Recognition of FliJ by a helical minibinder

An arginine in a loop near the amino terminus of the bacterial flagellar protein FliJ marked one edge of the site in this study. Beside its long, positively charged side chain lay a leucine, and beyond that a helical surface of small and branched hydrophobic residues bordered by charges. The binder was an 81-residue miniprotein.

Target sequence: MFKFRLQTVLELRQKELEETELALQLARGKRLDAESDRQGIDRLMAQLRGSNPSTFQGRLDACAYNDRLEDEARALDSLTSVLRAEEEQAEAKWIEARKEVKALENLREKALAEHNAEVNRKEQAALDEWATMRRVA

Starting binder sequence: QEESEKESIEDLEELKEEFEEMVEKYKEKADEEIEEAKKSAGGSSEGEAAEEEKEEFKENIEIVRRVFNRYIEEKKEKIKQ

All structures and outcomes here were computed, and no experiment backed them.

In the starting model, the binder's first helix placed Glu18 in a salt bridge with the target's Arg5 and Phe19 against Leu6. Further along, Tyr26 lay on the target's Leu107, Lys110 and Ala111, while Lys25 and Lys29 paired with Glu114. The second helix set Val64 on the target's Ala103, Leu104 and Leu107, Phe68 on Leu6, and Tyr71 on Val9 and Leu12. Its Asn60 formed hydrogen bonds with the target's Asn106 and the backbone of Ala103. Each candidate was made by mutating the running best, initially this starting design, and was compared with it.

1. With Leu15→Val and Met22→Ser, predicted binding weakened sharply. Both positions lay in the binder's first helix. Leu15 had grazed the target's Arg5, whereas valine made no lasting contact. Met22 had lightly touched Leu6 and Leu107, whereas serine only brushed Arg5. The binder's Glu18 lost its salt bridge to Arg5, and Lys25 no longer packed on the target's Glu114. New salt bridges from Arg70 to the target's Glu16 and from Glu74 to Arg13 did not compensate. Shortening two hydrophobic side chains may have loosened the seating of the helix, although their separate effects could not be distinguished. The starting design was kept.

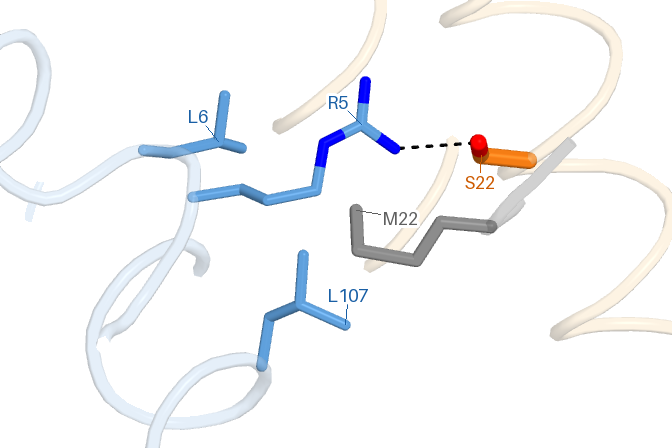
Met22→Ser near the target's Arg5, Leu6 and Leu107, with the old side chain in gray, the new one in orange and target residues in blue. Dashes in these pictures mark polar contacts in a single prediction; the text follows the consensus of the predictions, so the two can differ.

2. The modelled interface after Val64→Ile and Glu77→Ala was plausibly much less stable. Isoleucine met the same target residues as valine had, Ala103, Leu104 and Leu107, and position 77, later in the second helix, made no steady contact in either form. However, the binder's Asn60 lost its hydrogen bonds to Asn106 and the Ala103 backbone, and Lys25 lost its packing on Glu114. An extra carbon in a snug position could have lifted the helix enough to break distance-sensitive polar contacts, but an effect of Ala77 was not excluded. Neither mutation was retained.

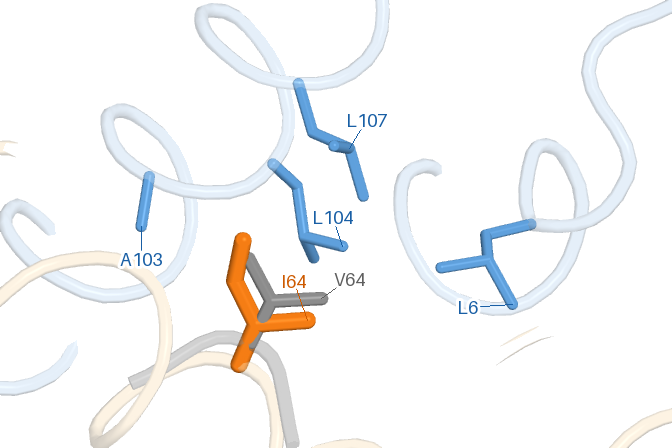
Val64→Ile beside the target's Leu6, Ala103, Leu104 and Leu107.

3. All told, the Val64→Tyr and Val67→Asp variant was predicted to bind far more weakly. No reliable bound arrangement emerged, so its contacts could not be read. The binder's Val64 had occupied the hydrophobic patch around the target's Ala103, and Val67 had rested against Arg13 and Glu100. Tyrosine probably demanded more room than the patch offered, while aspartate would have brought a negative charge close to Glu100. Either could have been damaging, and the pair was discarded.

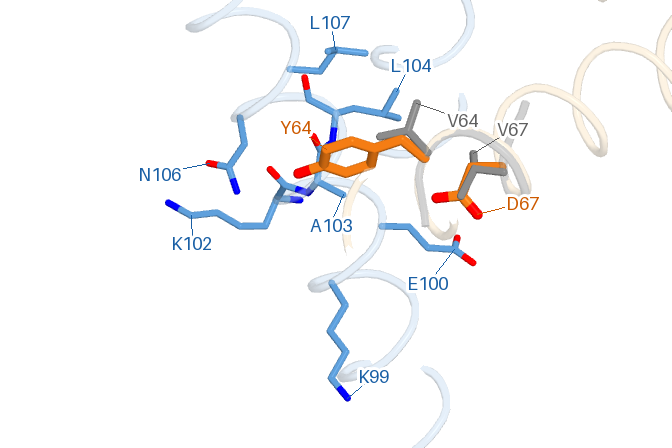
Val64→Tyr and Val67→Asp, superposed on the earlier design's pose, with the target's Lys99, Glu100, Lys102, Ala103, Leu104, Asn106 and Leu107.

4. The call for Glu18→Leu with Glu74→Ile was that predicted binding fell steeply. Here too the model could not place the binder with confidence. Glu18 had formed a salt bridge with the target's Arg5, and Glu74, on the second helix, had just reached Arg13. The mutations thus removed carboxylates that faced arginines. Hydrocarbon side chains can lie along an arginine's stem but cannot balance its charge, which may account for the loss. The starting design remained the running best.

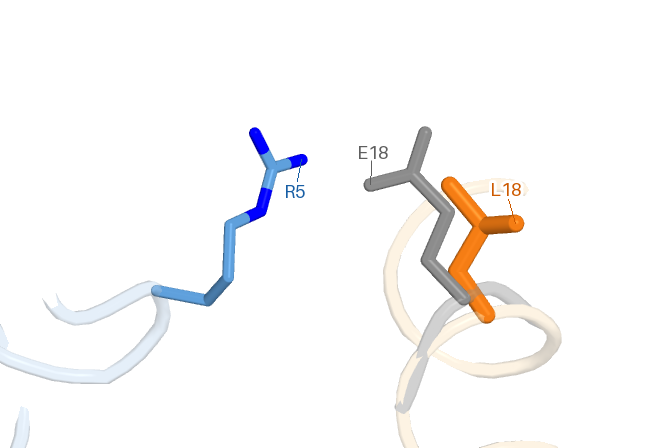
Glu18→Leu, superposed on the earlier design's pose, with the target's Arg5.

5. Carrying Val64→Ala and Tyr71→His, the design was expected to be a much weaker binder than the running best. Its position on the target was left uncertain. Alanine lacked the branches with which Val64 had met Ala103, Leu104 and Leu107. Histidine offered a smaller, more polar ring than the tyrosine that had covered the target's Val9 and Leu12. The second helix probably lost hydrophobic coverage at both places, though the share of each was unknown. These mutations were also set aside.

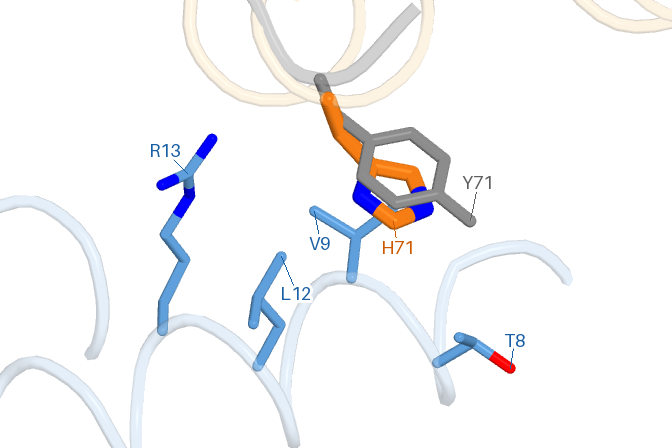
Tyr71→His, superposed on the earlier design's pose, with the target's Thr8, Val9, Leu12 and Arg13.

6. Upon Glu2→Lys and Glu18→Asp, the complex was predicted to form more readily. Position 2, at the start of the binder's first helix, had no stable contact with the target before or after. Asp18 preserved the salt bridge to Arg5 with a side chain one methylene shorter, and the binder's Glu74 gained a salt bridge to Arg13. A shorter acid has less flexibility to lose on pairing, which may have helped, but Lys2 also changed the overall charge and neither mutation was tested alone. Both were carried forward in the new running best.

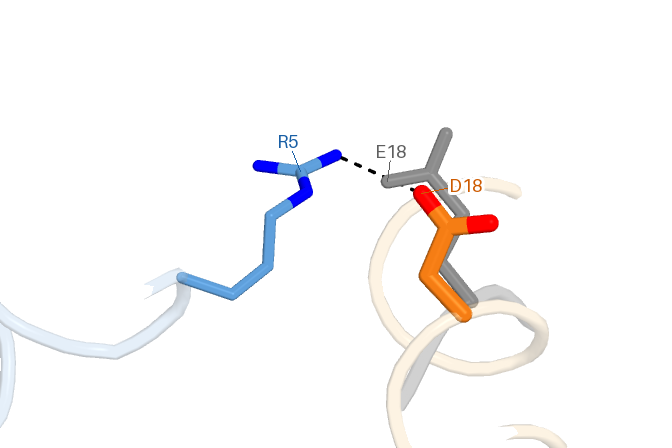
Glu18→Asp beside the target's Arg5.

7. With Phe19→Ala, computed binding weakened. Alanine still touched the target's Leu6, but with a methyl group where there had been a whole aromatic ring. The binder's Met22 now packed on Arg5 and Leu6, Asn60 lost its hydrogen bonds to Asn106 and the Ala103 backbone, and Lys54 came near the like charge of the target's Lys110. These scattered changes suggested that the ring had helped to set the binder's position as well as covering Leu6. Phe19 was kept.

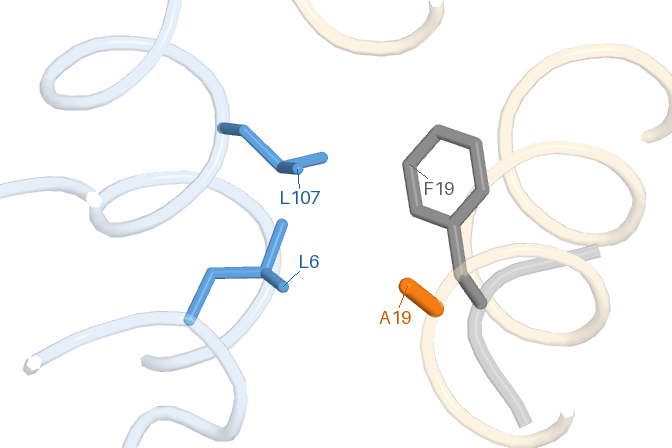
Phe19→Ala near the target's Leu6 and Leu107.

8. The interface after Met22→Leu was, by prediction, far less stable. In the running best, Met22 packed on the target's Leu107, which leucine only skimmed. The binder's Lys25 also lost its salt bridge to Glu114, and Lys54 approached the target's Lys110. Since this mutation stood alone, it showed that a similarly sized hydrophobic residue was not an adequate substitute in the model. Methionine's unbranched, flexible chain probably reached a surface that the shorter, forked leucine could not. The running best was unchanged.

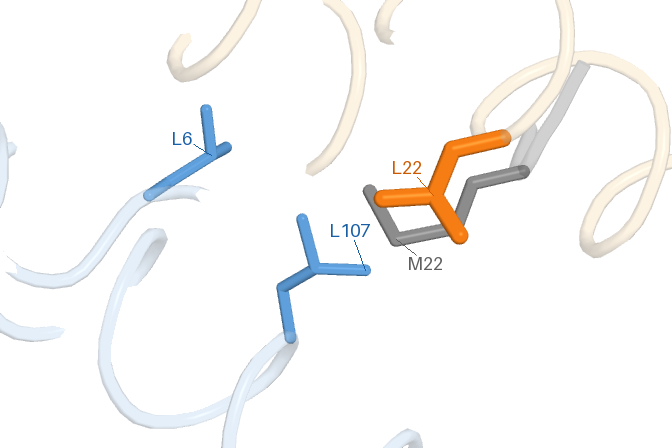
Met22→Leu near the target's Leu6 and Leu107.

9. Taken together, Met22→Leu and Val64→Ile gave a variant predicted to bind much more weakly. The original side chains, one from each binder helix, had both met the target's Leu107, and the variant yielded no trustworthy model of the complex. Leu22 had already caused a large loss by itself, so the separate effect of Ile64 remained unclear. The larger residue at position 64 evidently did not rescue it, and the candidate was dropped.

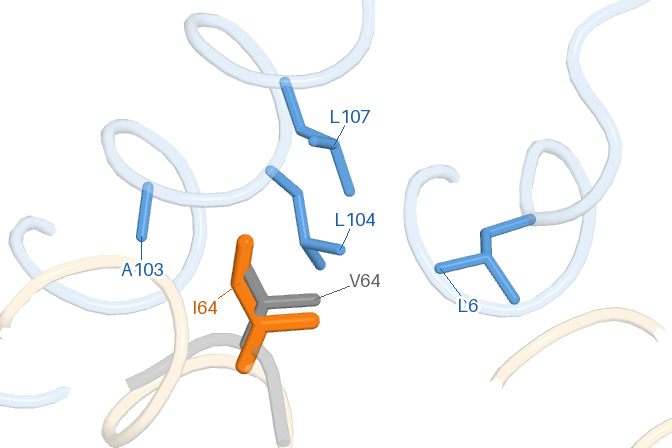
Val64→Ile with the target's Leu6, Ala103, Leu104 and Leu107.

10. For Met22→Leu with Glu48→Arg, the call was a large drop in predicted binding. Leu22 made no sustained contact with the target, where methionine had rested on Leu107. Position 48, in the binder's second helix, stayed clear of the interface with either charge. The result matched that of Leu22 alone and was most simply attributed to the same loss of reach. Neither mutation was adopted.

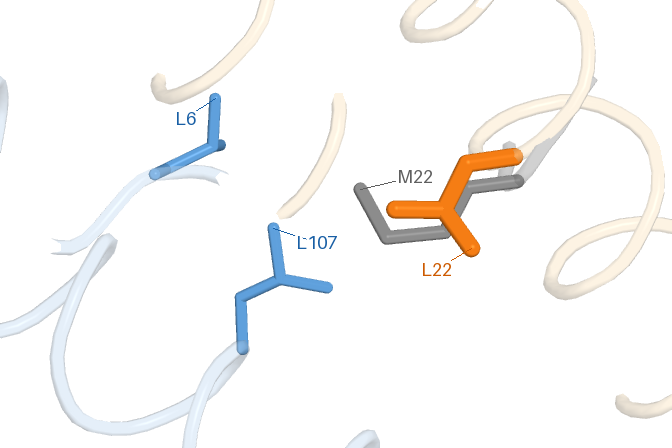
Met22→Leu with the target's Leu6 and Leu107.

11. Carrying Phe68→Val, the design was predicted to be a stronger binder than the running best. Valine, on the second helix, packed on the target's Leu6 just as phenylalanine had. In addition, the binder's Leu15 now packed on Leu6, and Ile61 reached Leu107. The ring had perhaps been too bulky for this position, and a compact hydrophobic residue may have let both helices settle closer to the target's leucines. Val68 joined Lys2 and Asp18 in the new running best.

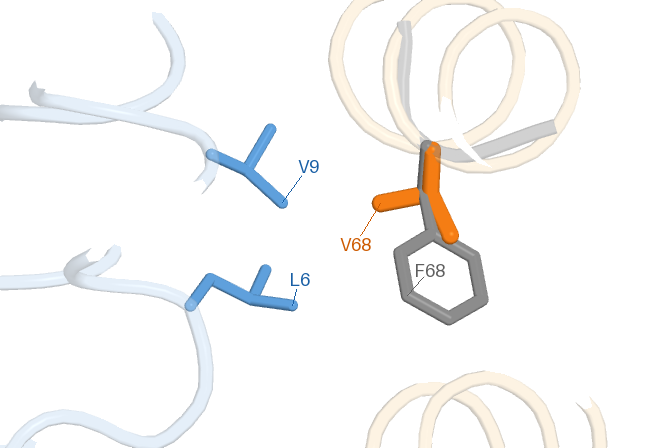
Phe68→Val beside the target's Leu6 and Val9.

12. Upon Val68→Glu, the modelled complex formed far less readily. Glutamate did not maintain the contact with the target's Leu6. The binder's Leu15 came away from Arg5 and Leu6, and Asp18 lost its packing on Arg5. New contacts from Met22 to Arg5 and from Arg70 to the target's Glu16 did not make up the difference. A carboxylate is costly to strip of water, and a leucine offers it nothing in return, so the position appeared to need nonpolar character as well as modest size. Val68 was kept.

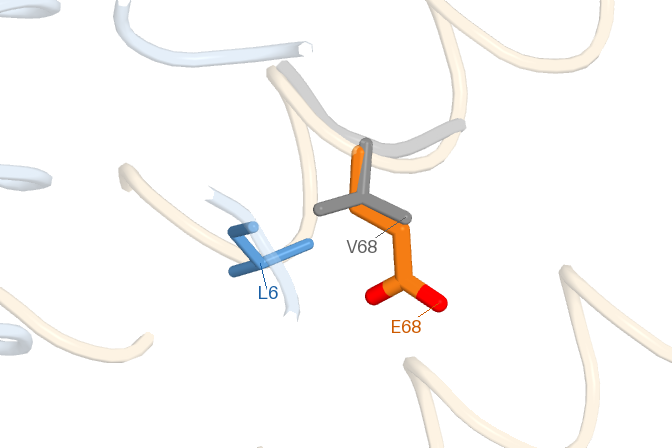
Val68→Glu near the target's Leu6.

13. With Lys76→Arg, predicted binding held steady. Neither side chain, late in the binder's second helix, engaged the target, and the positive charge was conserved. The packing of the binder's Ile61 on Leu107 disappeared without evident cost, which suggested that this contact alone had not been the source of the gain with Val68. The mutation was not carried forward.

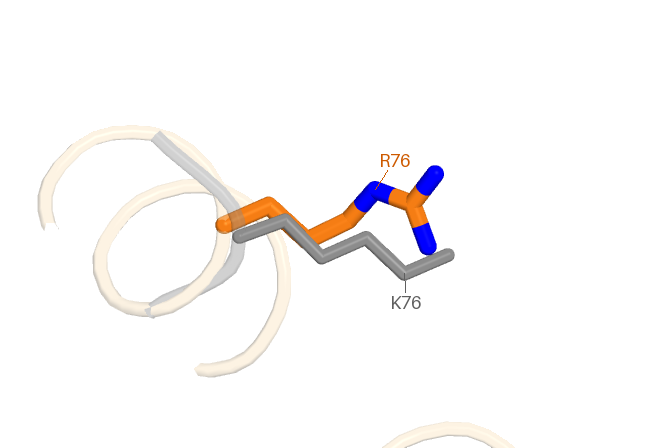
Lys76→Arg, with no target residue close enough to be drawn.

14. The computed interface after Ala30→Val was plausibly as stable as before. Alanine, in the binder's first helix, had made no steady contact, and valine just brushed the target's Lys110. Ile61 again left Leu107. A glancing touch on a flexible lysine probably buried too little surface to matter, and Ala30 stayed.

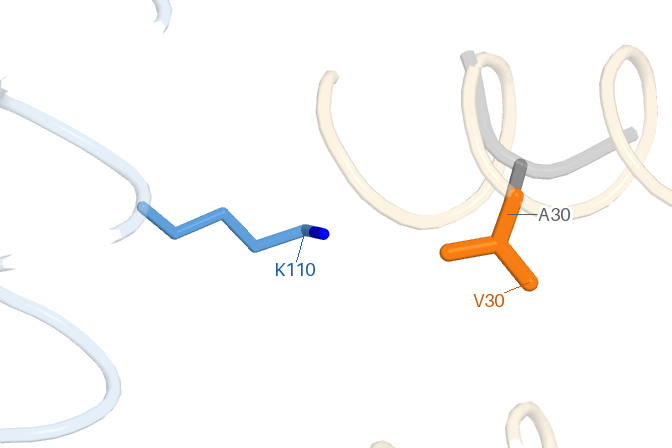
Ala30→Val near the target's Lys110.

15. On balance, the Glu35→Arg variant was expected to bind the target no differently. This first-helix position lay outside the interface with either residue, and no contacts changed elsewhere. Even a reversal of charge seemed to matter little without a partner on the target. The running best stood.

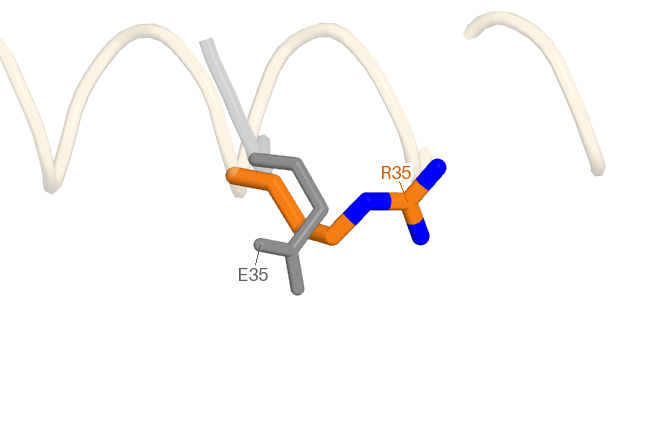
Glu35→Arg, with no target residue near enough to show.

16. The call for Glu17→Ala was that predicted binding stayed flat. Although it adjoined the binder's Asp18, neither glutamate nor alanine held a contact with the target. Consecutive residues in a helix point about 100 degrees apart, so one acid could pair with Arg5 while its neighbour was dispensable. The mutation was not taken up.

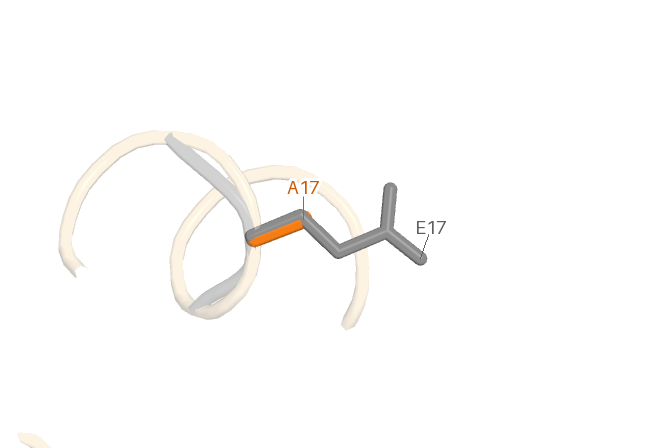
Glu17→Ala, with no target residue within drawing distance.

17. Carrying Gly43→Ser, the design was probably no different a binder from the running best, as modelled. The position lay in the loop between the binder's helices and had no persistent contact with the target in either form. Any restriction that serine placed on the loop apparently did not reach the interface. Gly43 was left in place.

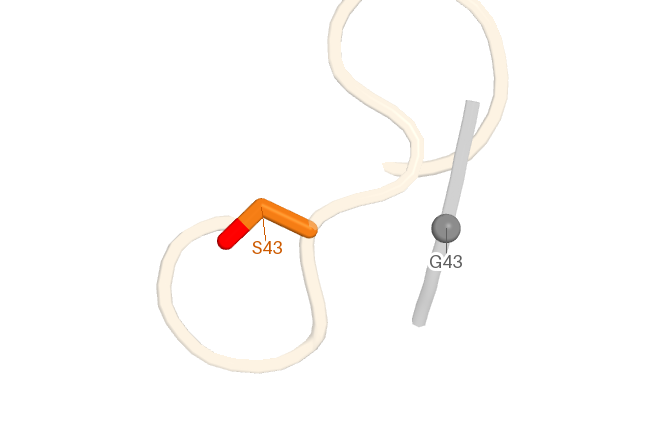
Gly43→Ser, with no target residue in range.

18. Upon Lys25→Val, the complex was predicted to form about as readily. Lys25 had packed on the target's Glu114 and formed a salt bridge with it, and valine did neither. A salt bridge at the rim of an interface competes with water and often contributes little, and the binder's Lys29 was still available to Glu114. This suggested that the loss of Lys25 contacts in earlier candidates had been a symptom of poor fit more than its cause. With no gain from valine, Lys25 was retained.

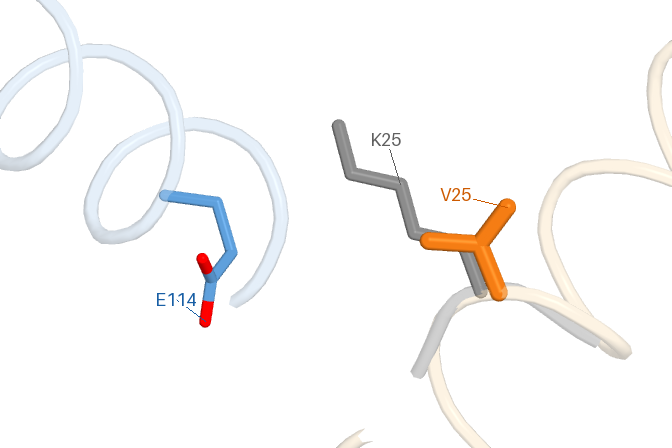
Lys25→Val near the target's Glu114.

19. With Phe19→Tyr, predicted binding weakened. In the running best, Phe19 packed on both Leu6 and Leu107 of the target. Tyrosine kept only Leu6, and the binder's Ile61 also left Leu107. The added hydroxyl may have been hard to accommodate in these nonpolar surroundings, displacing the ring. Together with the alanine result, this pointed to a position that favored a large but wholly nonpolar side chain. The mutation was rejected.

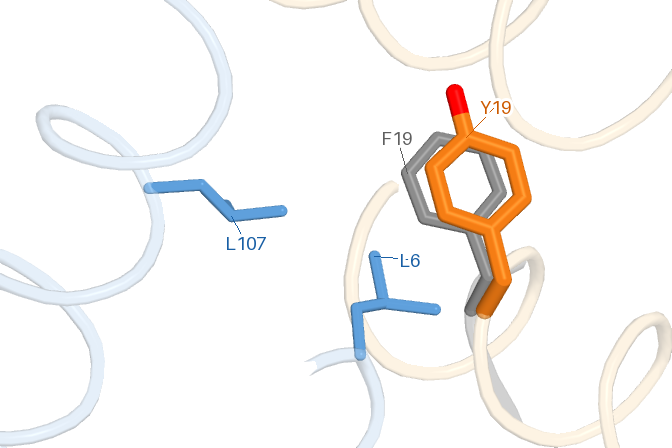
Phe19→Tyr beside the target's Leu6 and Leu107.

The best design overall was candidate 11, which carried Glu2→Lys, Glu18→Asp and Phe68→Val. It was predicted to bind far better than the starting design, and its interface was modelled with confidence.

Final binder sequence: QKESEKESIEDLEELKEDFEEMVEKYKEKADEEIEEAKKSAGGSSEGEAAEEEKEEFKENIEIVRRVVNRYIEEKKEKIKQ

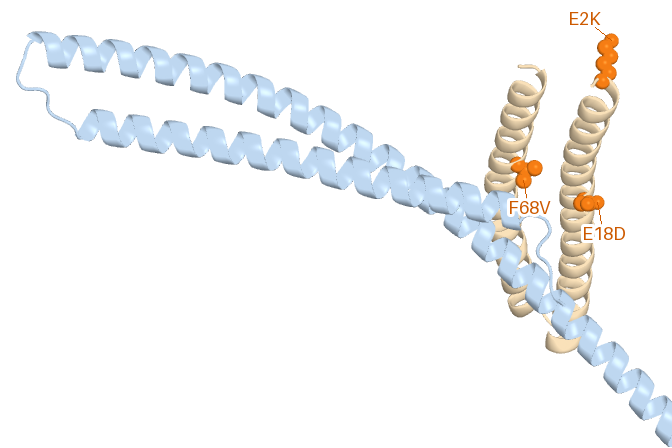
The whole final complex, with the target in pale blue, the binder in pale orange and the side chains that differ from the start as orange spheres.

The predictions favored a closely fitted hydrophobic cover for the target's Leu6 and Leu107. Single mutations gave the firmest evidence: phenylalanine at binder position 19 was preferred to alanine or tyrosine, flexible methionine at 22 to leucine, and compact valine at 68 to phenylalanine or glutamate. Leu15 and Tyr26 extended this cover, while Val64 sat on the target's Ala103, Leu104 and Leu107, and Tyr71 on Val9 and Leu12. Every candidate that altered Val64 fared much worse, although each also carried a second mutation.

Around this core, the favored design presented acids to the target's arginines, Asp18 to Arg5 and Glu74 to Arg13, and kept Asn60 hydrogen-bonded to Asn106 and the Ala103 backbone. The salt bridge from Lys25 to Glu114 appeared dispensable, and lone mutations away from the interface made little predicted difference. The models argued against placing charged or polar groups on the target's leucines, against making both arginine-facing acids hydrophobic, and against assuming that one hydrophobic side chain could stand in for another of a different shape.